# An antibody Fv against an Activator of Hsp90 ATPase homolog 1-like protein

A helical asparagine marked the site, hydrogen bonded to the backbone of the starting antibody's CDR-H3 and flanked by prolines and aromatic rings. It belonged to the target, an Activator of Hsp90 ATPase homolog 1-like protein from Actinomycetes. All structures and outcomes here were computed, not measured.

Target sequence: MRSTSARAEIEVAVDPLHAFTAFTAEIDQWWVPGPINYFRADVATGMEIEPGLGGRVLEHRDPHPALVIAEVIDWQPGRLLKLRGIVDDTETEIRFDPTVAGTRIRVHQYLLPGGTEAFLFWPNVLGWLIPYVEPSPSKGK

Starting Fv: VH: QVQLVQSGAEVKKPGASVKVSCKAFGYTSTDYFLHWVRQAPGQGLEWVGWILIENGYPNYAQKFQGRVTMTRDTSISTAYMELSRLRSDDTAVYYCARNPFDTVYMDIWGQGTMVTVSS VL: DIQMTQSPSSVSASVGDRVTIACRASESFDQGLNWYQQRPGKAPQLLIYAADNLQSGVPSRFSGSGSGTDFTLTINSLQPEDFATYYCQQNVFYGLTFGGGTKLEIK

Structure prediction before any mutation:
Amino acid sequence: MRSTSARAEIEVAVDPLHAFTAFTAEIDQWWVPGPINYFRADVATGMEIEPGLGGRVLEHRDPHPALVIAEVIDWQPGRLLKLRGIVDDTETEIRFDPTVAGTRIRVHQYLLPGGTEAFLFWPNVLGWLIPYVEPSPSKGK
Amino acid sequence: QVQLVQSGAEVKKPGASVKVSCKAFGYTSTDYFLHWVRQAPGQGLEWVGWILIENGYPNYAQKFQGRVTMTRDTSISTAYMELSRLRSDDTAVYYCARNPFDTVYMDIWGQGTMVTVSS
Amino acid sequence: DIQMTQSPSSVSASVGDRVTIACRASESFDQGLNWYQQRPGKAPQLLIYAADNLQSGVPSRFSGSGSGTDFTLTINSLQPEDFATYYCQQNVFYGLTFGGGTKLEIK
């Protein structure tokens, strides 16, 4: 049986709009290159999310045309990003909820009809984001 | 042939600190999380935290925040967990375990380090 | 925090038996559940990841199933080396949680 959904959750010590911006506009700064998270890892040159409803999630392969891997189907800065997978029949929801200390980021990816497997590595991916948005672990020292 | 080898058993008094080491053999990449997990005698497993070996960034379980410090020295492939202000209920075997970026589990565990806290 | 409840806490069985161990999560997280085996005096070892994926080198008599909040580990035709403690572990929410363990004993 293949995974029909994947979930991951972290909390970061920045406000929700900062977290949203890091996740979207700055994704290429923390998205670790590798075969688990690129469709064509051998030729990939970067990752981009075009802002706003109908934006594309692009895996760049310069100088060749980018691979379109998903479409933005909900764009609420500082609150919610929702993606429709183009090639894998998935839907991915990323919520940004305020907390006392910052933001809770919750990823939920699930299969649509015809989908085969959800992305298992979301927990590792969110683990990469933490050092990017919190470069110094601050409290409790 | 990948292996994590931990430092030896420790006996400490309440209020002291302990520092456990975990040395990696047969693996030189720094693209992994190193977890620390403890197990009190006759009890289950309890997560203490992780350190991202590539950059040394730690993430601690809330229960241990303020008492635990995780560090690493990549030049000697060694990570450390220091627990301060020890109390008797910190008596446990402490394990290190690696989680490479391309796995969703802890694939290699150290042999464990027994830490005994007694008055 | 996600609570992981294993049942039973212990089970007695004979070589050759089929055993099923349950793990229940306090919140749904679908597929991010691992199973570890711990023999007495040893560190845990991974058996199954992402609910139903058998780790390389693990005998095919082990299998996992479930999603959401309810997961099971099944051992077909128990062998003497299978008498150990088994832990489920969630890998979804930071603040990883293990189940309380299920000790499998020889009858």
């Amino acid at each position: 049986m293949r995974s029909t959904s994947a979930r991951a959750e972290i909390e970061v010590a920045v406000d929700p709009l900062h977290a949203f911006t890091a996740f979207t506009a700055e994704i290429d700064q923390w998205w670790v290159p590798g075969p688990i998270n690129y469709f064509r890892a051998d030729v990939a040159t970067g990752m981009e999310i075009e802002p706003g409803l109908g934006g594309r999630v692009l895996e760049h392969r310069d100088p060749h045309p980018a691979l379109v891997i998903a479409e933005v189907i909900d764009w609420q800065p500082g609150r919610l990003l929702k993606l429709r997978g183009i090639v894998d029949d998935t839907e991915t929801e990323i919520r940004f909820d305020p907390t006392v200390a910052g933001t809770r980021i919750r990823v939920h990816q699930y299969l649509l009809p015809g989908g085969t497997e959800a992305f298992l590595f979301w927990p590792n991916v969110l683990g990469w984001l933490i050092p990017y948005v919190e470069p110094s672990p601050s409290k409790g020292k | 042939q990948v292996q994590l080898v931990q430092s030896g058993a420790e006996v400490k008094k309440p209020g002291a600190s302990v520092k456990v080491s975990c040395k990696a053999f047969g693996y030189t990449s720094t693209d992994y999380f190193l977890h620390w997990v403890r197990q009190a005698p006759g009890q289950g497993l309890e997560w203490v935290g992780w350190i991202l070996i590539e950059n040394g960034y730690p993430n601690y379980a809330q229960k241990f925040q303020g008492r635990v410090t995780m560090t690493r020295d990549t030049s000697i492939s060694t990570a450390y967990m220091e627990l301060s202000r020890l109390r008797s209920d910190d008596t446990a075997v402490y394990y290190c375990a690696r989680n490479p970026f391309d796995t969703v589990y802890m694939d290699i565990w150290g042999q464990g380090t027994m830490v005994t806290v007694s008055s | 925090d996600i609570q992981m409840t294993q049942s039973p806490s212990s089970v007695s069985a004979s070589v050759g038996d089929r055993v099923t161990i349950a793990c229940r999560a306090s919140e749904s997280f679908d597929q991010g559940l691992n199973w570890y085996q711990q023999r007495p005096g040893k560190a845990p070892q991974l058996l199954i990841y992402a609910a139903d994926n058998l780790q390389s080198g693990v005998p095919s008599r082990f299998s996992g199933s479930g999603s959401g909040t309810d997961f099971t580990l099944t051992i077909n035709s128990l062998q003497p080396e299978d008498f150990a403690t088994y832990y489920c572990q969630q890998n979804v929410f930071y603040g990883l949680t293990f189940g309380g363990g299920t000790k499998l004993e020889i009858k």

Numbering is sequential along each chain. Binder residues carry VH or VL, while unprefixed residues, such as that asparagine, N124, are the target's. Each round built on the current lead, initially the starting Fv.

## 1. VH W50Y/Y57H

Modeling suggested that, upon VH W50Y/Y57H, the binder lost much of its affinity. In CDR-H2, VH W50 had rested against I130, while VH Y57 covered I130, P131, E134 and P137 and hydrogen bonded to E134. Smaller rings may have covered this largely nonpolar patch poorly, although the variant could not be placed reliably.

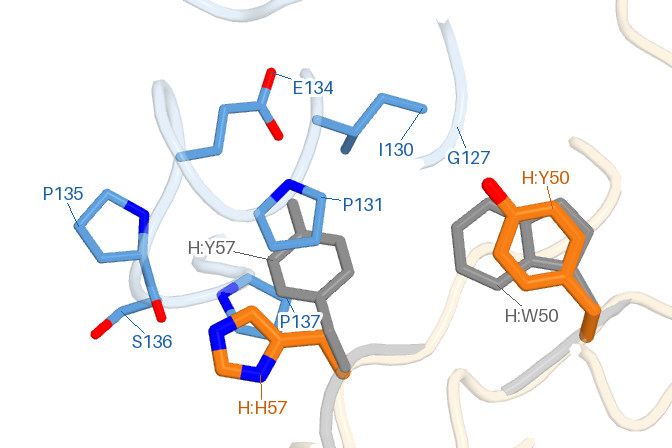
VH W50Y/Y57H is overlaid on the earlier pose near I130, P131 and E134, with old side chains gray, new ones orange and target residues blue. The close-ups each come from a single predicted structure, whose polar contacts are dashed; only those that persist from model to model count as bonds in the text.

## 2. VH T103W/VL F29E/VL A50T

These replacements produced far weaker predicted binding. The VH T103 backbone had bonded to N124, VL A50 had met L120, and VL F29 had grazed R7. No dependable complex emerged, so crowding by tryptophan near N124 remained only one possible cause.

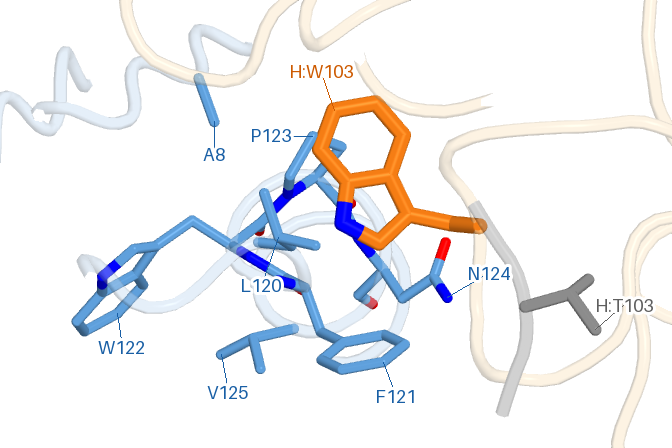
VH T103W is superimposed on the earlier pose beside F121, P123 and N124.

## 3. VH F33W/L52W/T103L

Per the model, VH F33W/L52W/T103L severely impaired recognition. VH F33 had lain against N124 and G127, VH L52 had skimmed P131, and VH T103 had bonded to N124. The new geometry was uncertain, but the helix may have left little room for added bulk.

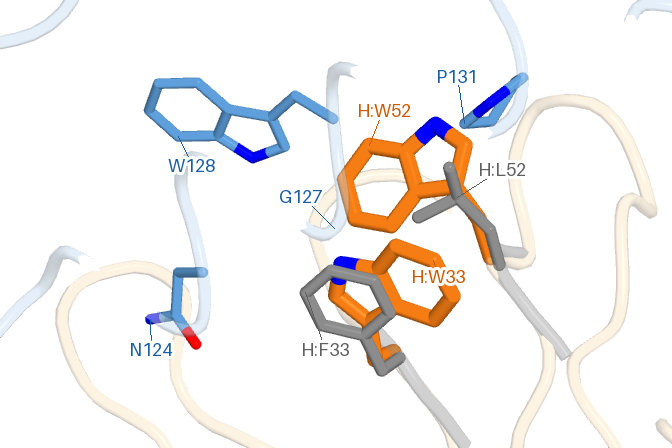
VH F33W/L52W is laid onto the earlier pose with N124, G127, W128 and P131.

## 4. VH Y57P/VL N91H

Carrying this pair, the binder formed a weaker predicted interaction than the current lead. Proline offered neither the aromatic face nor the hydroxyl with which VH Y57 had engaged the patch around E134, whereas VL N91 had only brushed P123. Without a trustworthy pose, their effects could not be separated.

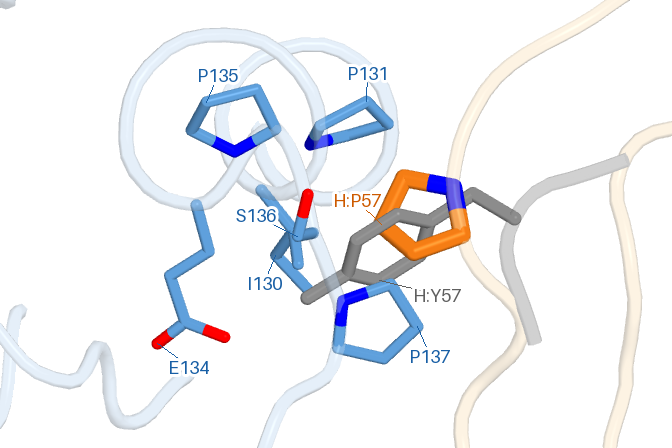
VH Y57P is overlaid on the earlier pose near I130, P131, E134 and P137.

## 5. VH P100A

Computed affinity following VH P100A turned out much lower. The proline had scarcely reached N124, and the variant's placement was unresolved, so contacts did not explain the loss. The rigid ring may have shaped CDR-H3 for its backbone bonds to N124.

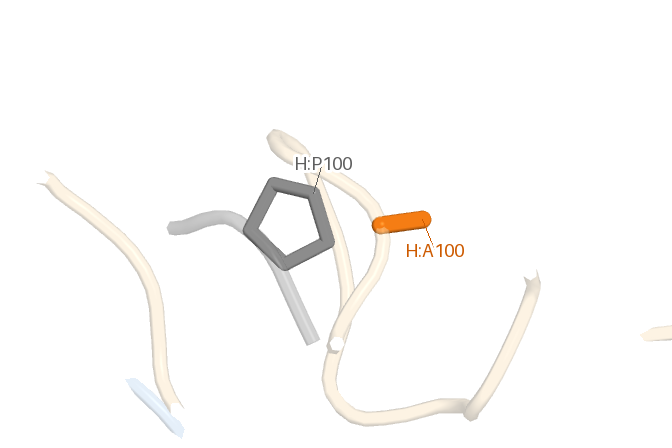
VH P100A is shown on the earlier pose, with no target residue near enough to draw.

## 6. VH F33H/VH F101V/VL D52Y

Modeling suggested that these replacements cost the binder substantial affinity. VH F33 had covered N124 and G127, VH F101 had leaned on W128, and VL D52 had bonded to the M1 backbone. Losing nonpolar surface against the helix was a plausible cause, though no reliable structure supported it.

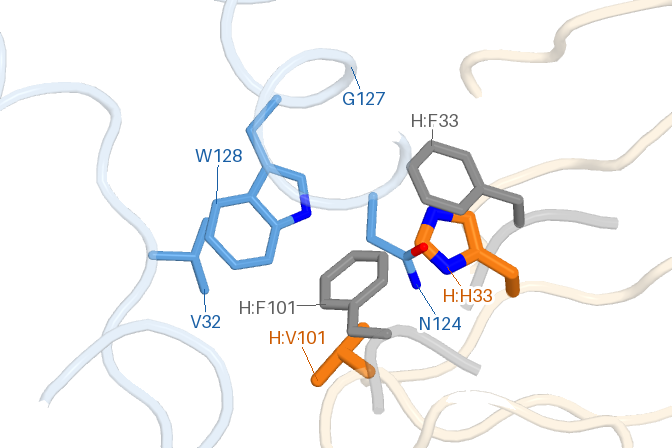
VH F33H/F101V appears with V32, N124, G127 and W128.

## 7. VH N99L/F101N

What VH N99L/F101N produced was far weaker predicted binding. VH N99 had made only glancing contact with N124. A small polar amide probably substituted poorly for the VH F101 ring against W128, but the pose was uncertain and neither replacement was isolated.

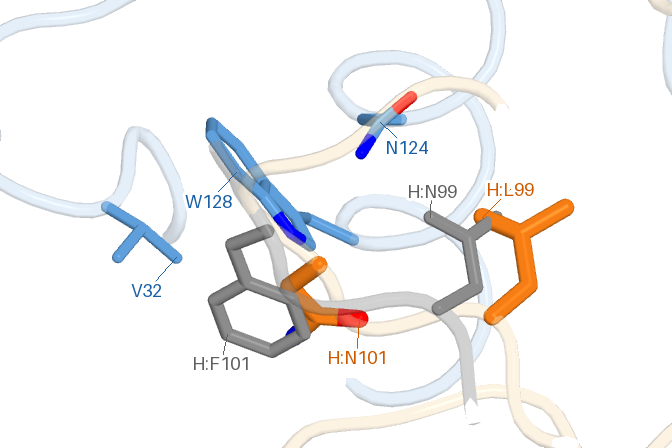
VH N99L/F101N is shown beside V32, N124 and W128.

## 8. VH F33M/VL F93K

In the model, this pair greatly impaired recognition. It removed the VH F33 ring from N124 and G127 and the VL F93 ring from E9. Lysine could in principle pair with E9, but no credible complex was obtained. Flexible methionine may have fitted the helix less well than a flat ring.

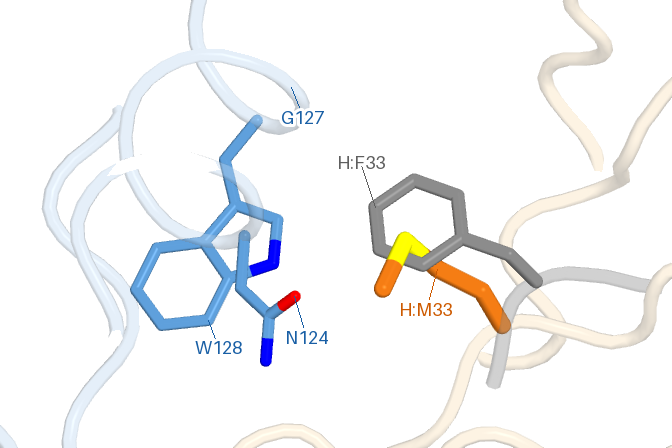
VH F33M appears with N124, G127 and W128.

## 9. VL Y49W/G95P

With VL Y49W/G95P, the predicted interaction was stronger, and the variant became the current lead. Framework residue VL Y49 had lacked a steady contact, whereas the larger tryptophan reached L120, as VL Q31 now did. VL P95 made no steady contact but may have stiffened CDR-L3. The gain came despite VH V104 leaving L120, VL D52 losing its packing against M1, and VL Y94 losing its backbone bond to E9.

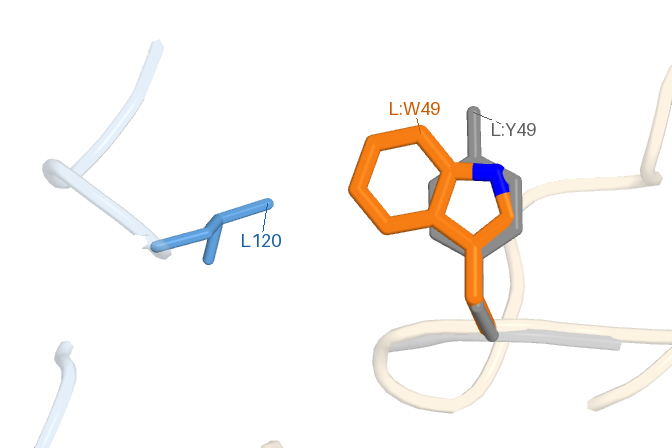
VL Y49W is shown beside L120.

## 10. VH N59G

Predicted affinity after VH N59G was much lower. The asparagine had only brushed I130 and K141, too little to account for the drop. Glycine may have loosened the backbone supporting nearby VH Y57.

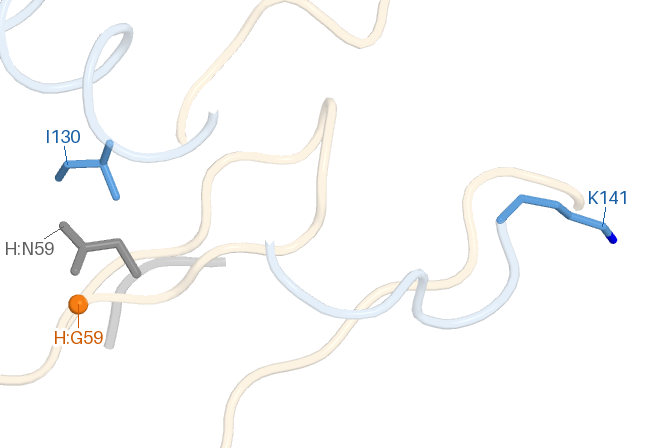
VH N59G appears with I130 and K141.

## 11. VH Y57F/VH N59D/VL F93M

Modeling indicated a large loss of affinity upon these replacements. VH F57 kept most of the tyrosine's packing but lost S136 and the hydrogen bonds to E134. VH D59 had no steady partner, and VL M93 still lay against E9. The missing hydroxyl offered a plausible explanation, although it was not tested alone.

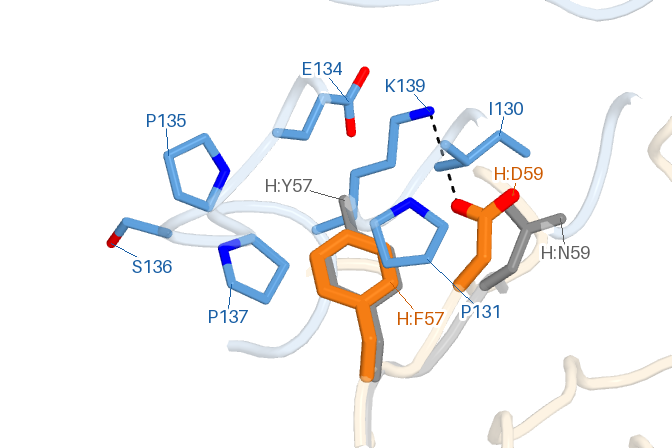
VH Y57F/N59D is shown with I130, P131, E134, P137 and K139.

## 12. VL A50K/F93S

VL A50K/F93S produced far weaker computed binding. VL K50 stayed against L120, while VL S93 left E9 to contact R7 and bond to its backbone. The pose shifted: VL Y94 gained a bond to the P123 backbone, but VH W50 left I130, and VL D30 lost its S5 hydrogen bond and R7 salt bridge. Those losses presumably outweighed the new bonds.

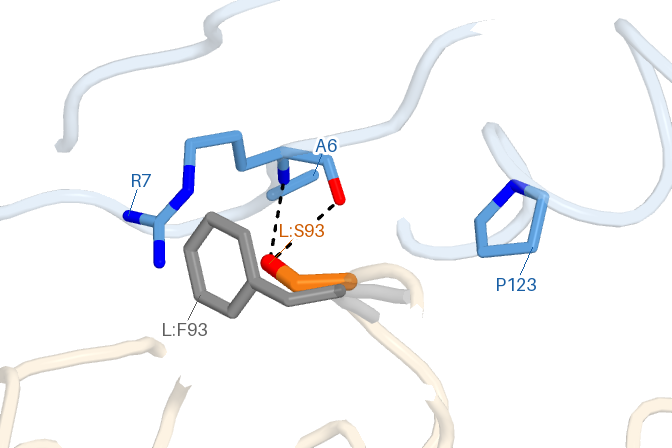
VL F93S appears near A6, R7 and P123, with the old binder laid onto the new pose.

## 13. VH N55I

Per the model, VH N55I enhanced recognition, and it was carried forward. Where asparagine had merely grazed P131, isoleucine settled against it, and VH Y57 additionally reached P135. A branched hydrocarbon probably suited the nonpolar proline ring better than an amide did.

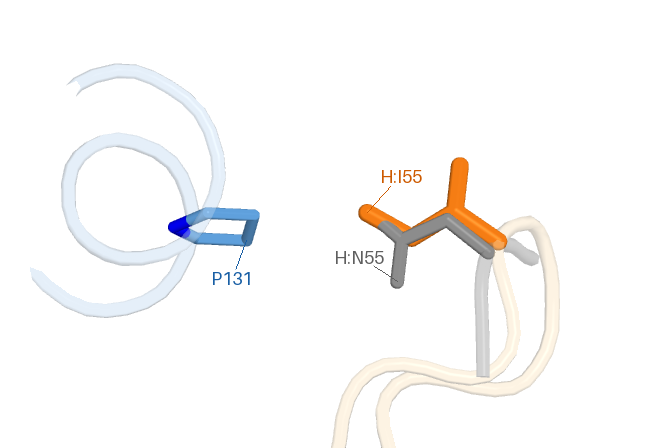
VH N55I is shown beside P131.

## 14. VH N99L/VL F29L/VL F93R

Carrying these replacements, the binder formed a stronger predicted interaction and became the current lead. VL R93 preserved the packing against E9 and added a salt bridge to it, despite the nearby positive charge of R104. VH L99 and VL L29 remained marginal at N124 and R7, respectively. Elsewhere, VH F33 reached W128, and VL D30 gained packing and a backbone bond at A6.

The salt bridge was an attractive explanation, but no variant isolated it. The tolerance of VH N99L here pointed toward VH F101N as the liability in round 7.

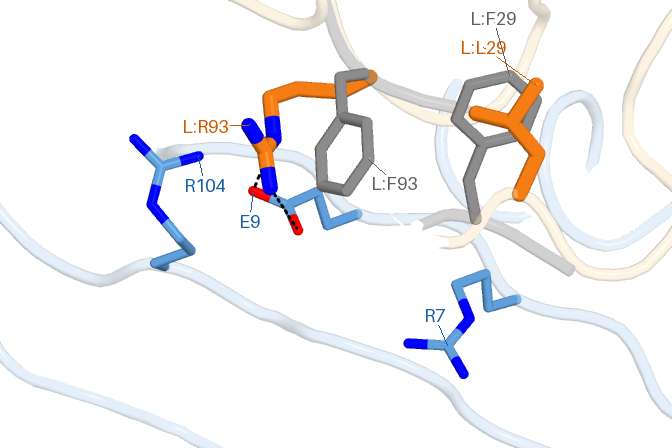
VL F29L/F93R appears with R7, E9 and R104.

## 15. VH N59D/VL L29M/VL Y94W

Modeled affinity following these replacements turned out lower. VH D59 traded a glancing I130 contact for a salt bridge with K139. VL W94 kept the tyrosine's contact with I10, reached G127, and bonded to the E9 and P123 backbones. However, VL M29 drifted from R7, VH F33 left W128, and VL D30 lost its packing against A6. With so much gained, the contacts did not readily explain the decline.

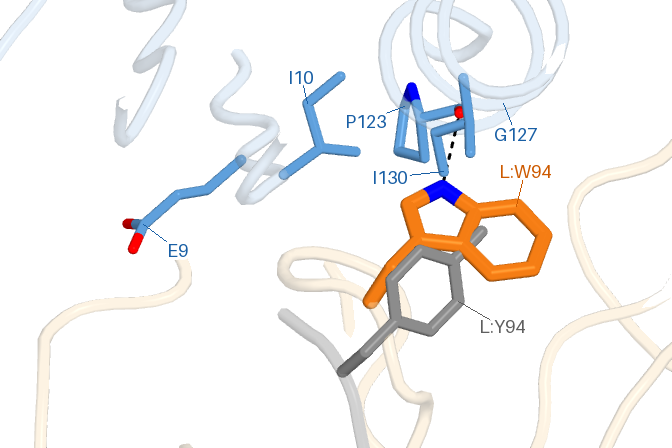
VL Y94W is shown among E9, I10, P123, G127 and I130.

## 16. VH F101W

Modeling suggested that the binder lost affinity upon VH F101W. Tryptophan retained the contacts with V32 and W128 and the backbone bond to N124. VH P100 and VL Q31 even gained contacts, but VH F33 came away from N124. The larger ring may have disturbed the fit around the helix.

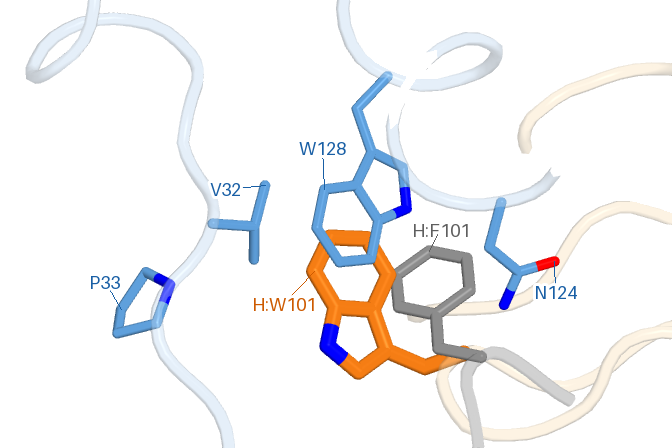
VH F101W appears with V32, P33, N124 and W128.

## The final design and its interface

The round 14 design was the best overall, with far stronger predicted binding than the start. It carried VH N55I/N99L and VL F29L/Y49W/F93R/G95P.

Final Fv: VH: QVQLVQSGAEVKKPGASVKVSCKAFGYTSTDYFLHWVRQAPGQGLEWVGWILIEIGYPNYAQKFQGRVTMTRDTSISTAYMELSRLRSDDTAVYYCARLPFDTVYMDIWGQGTMVTVSS VL: DIQMTQSPSSVSASVGDRVTIACRASESLDQGLNWYQQRPGKAPQLLIWAADNLQSGVPSRFSGSGSGTDFTLTINSLQPEDFATYYCQQNVRYPLTFGGGTKLEIK

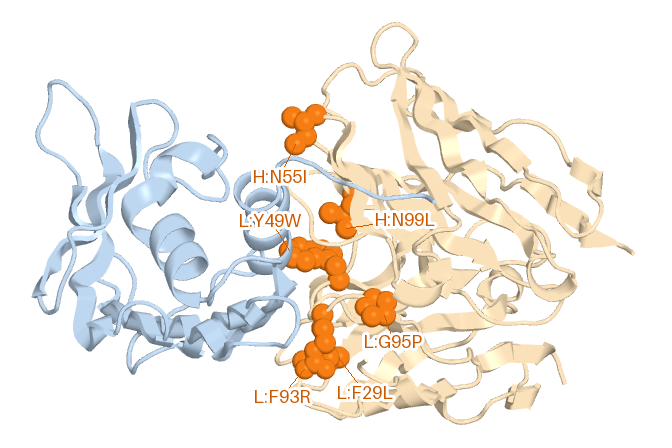
The final complex shows the target in pale blue, the binder in pale orange, and side chains differing from the start as orange spheres.

Along the target's helix and adjoining loops, the predictions favored closely fitted nonpolar side chains: phenylalanine at VH 33 and VH 101 against W128, isoleucine at VH 55 against P131, and tryptophan at VL 49 against L120, the last tested only together with VL P95. Tyrosine at VH 57 supplied both a ring for the proline-rich patch and a hydrogen bond to E134. N124 was best served by the CDR-H3 backbone, with VH P100 retained.

Along the target's strand, the predictions favored complementary charges, with aspartate at VL 30 facing R7 and arginine at VL 93 facing E9. The VL V92 backbone also bonded to E9, and VL Y94 covered I10.

They disfavored alanine at VH 100, glycine at VH 59 and a larger ring at VH 101. Every combination that replaced VH F33, VH Y57 or VH T103, or placed aspartate at VH 59, also fared worse, so the predictions favored leaving those residues intact.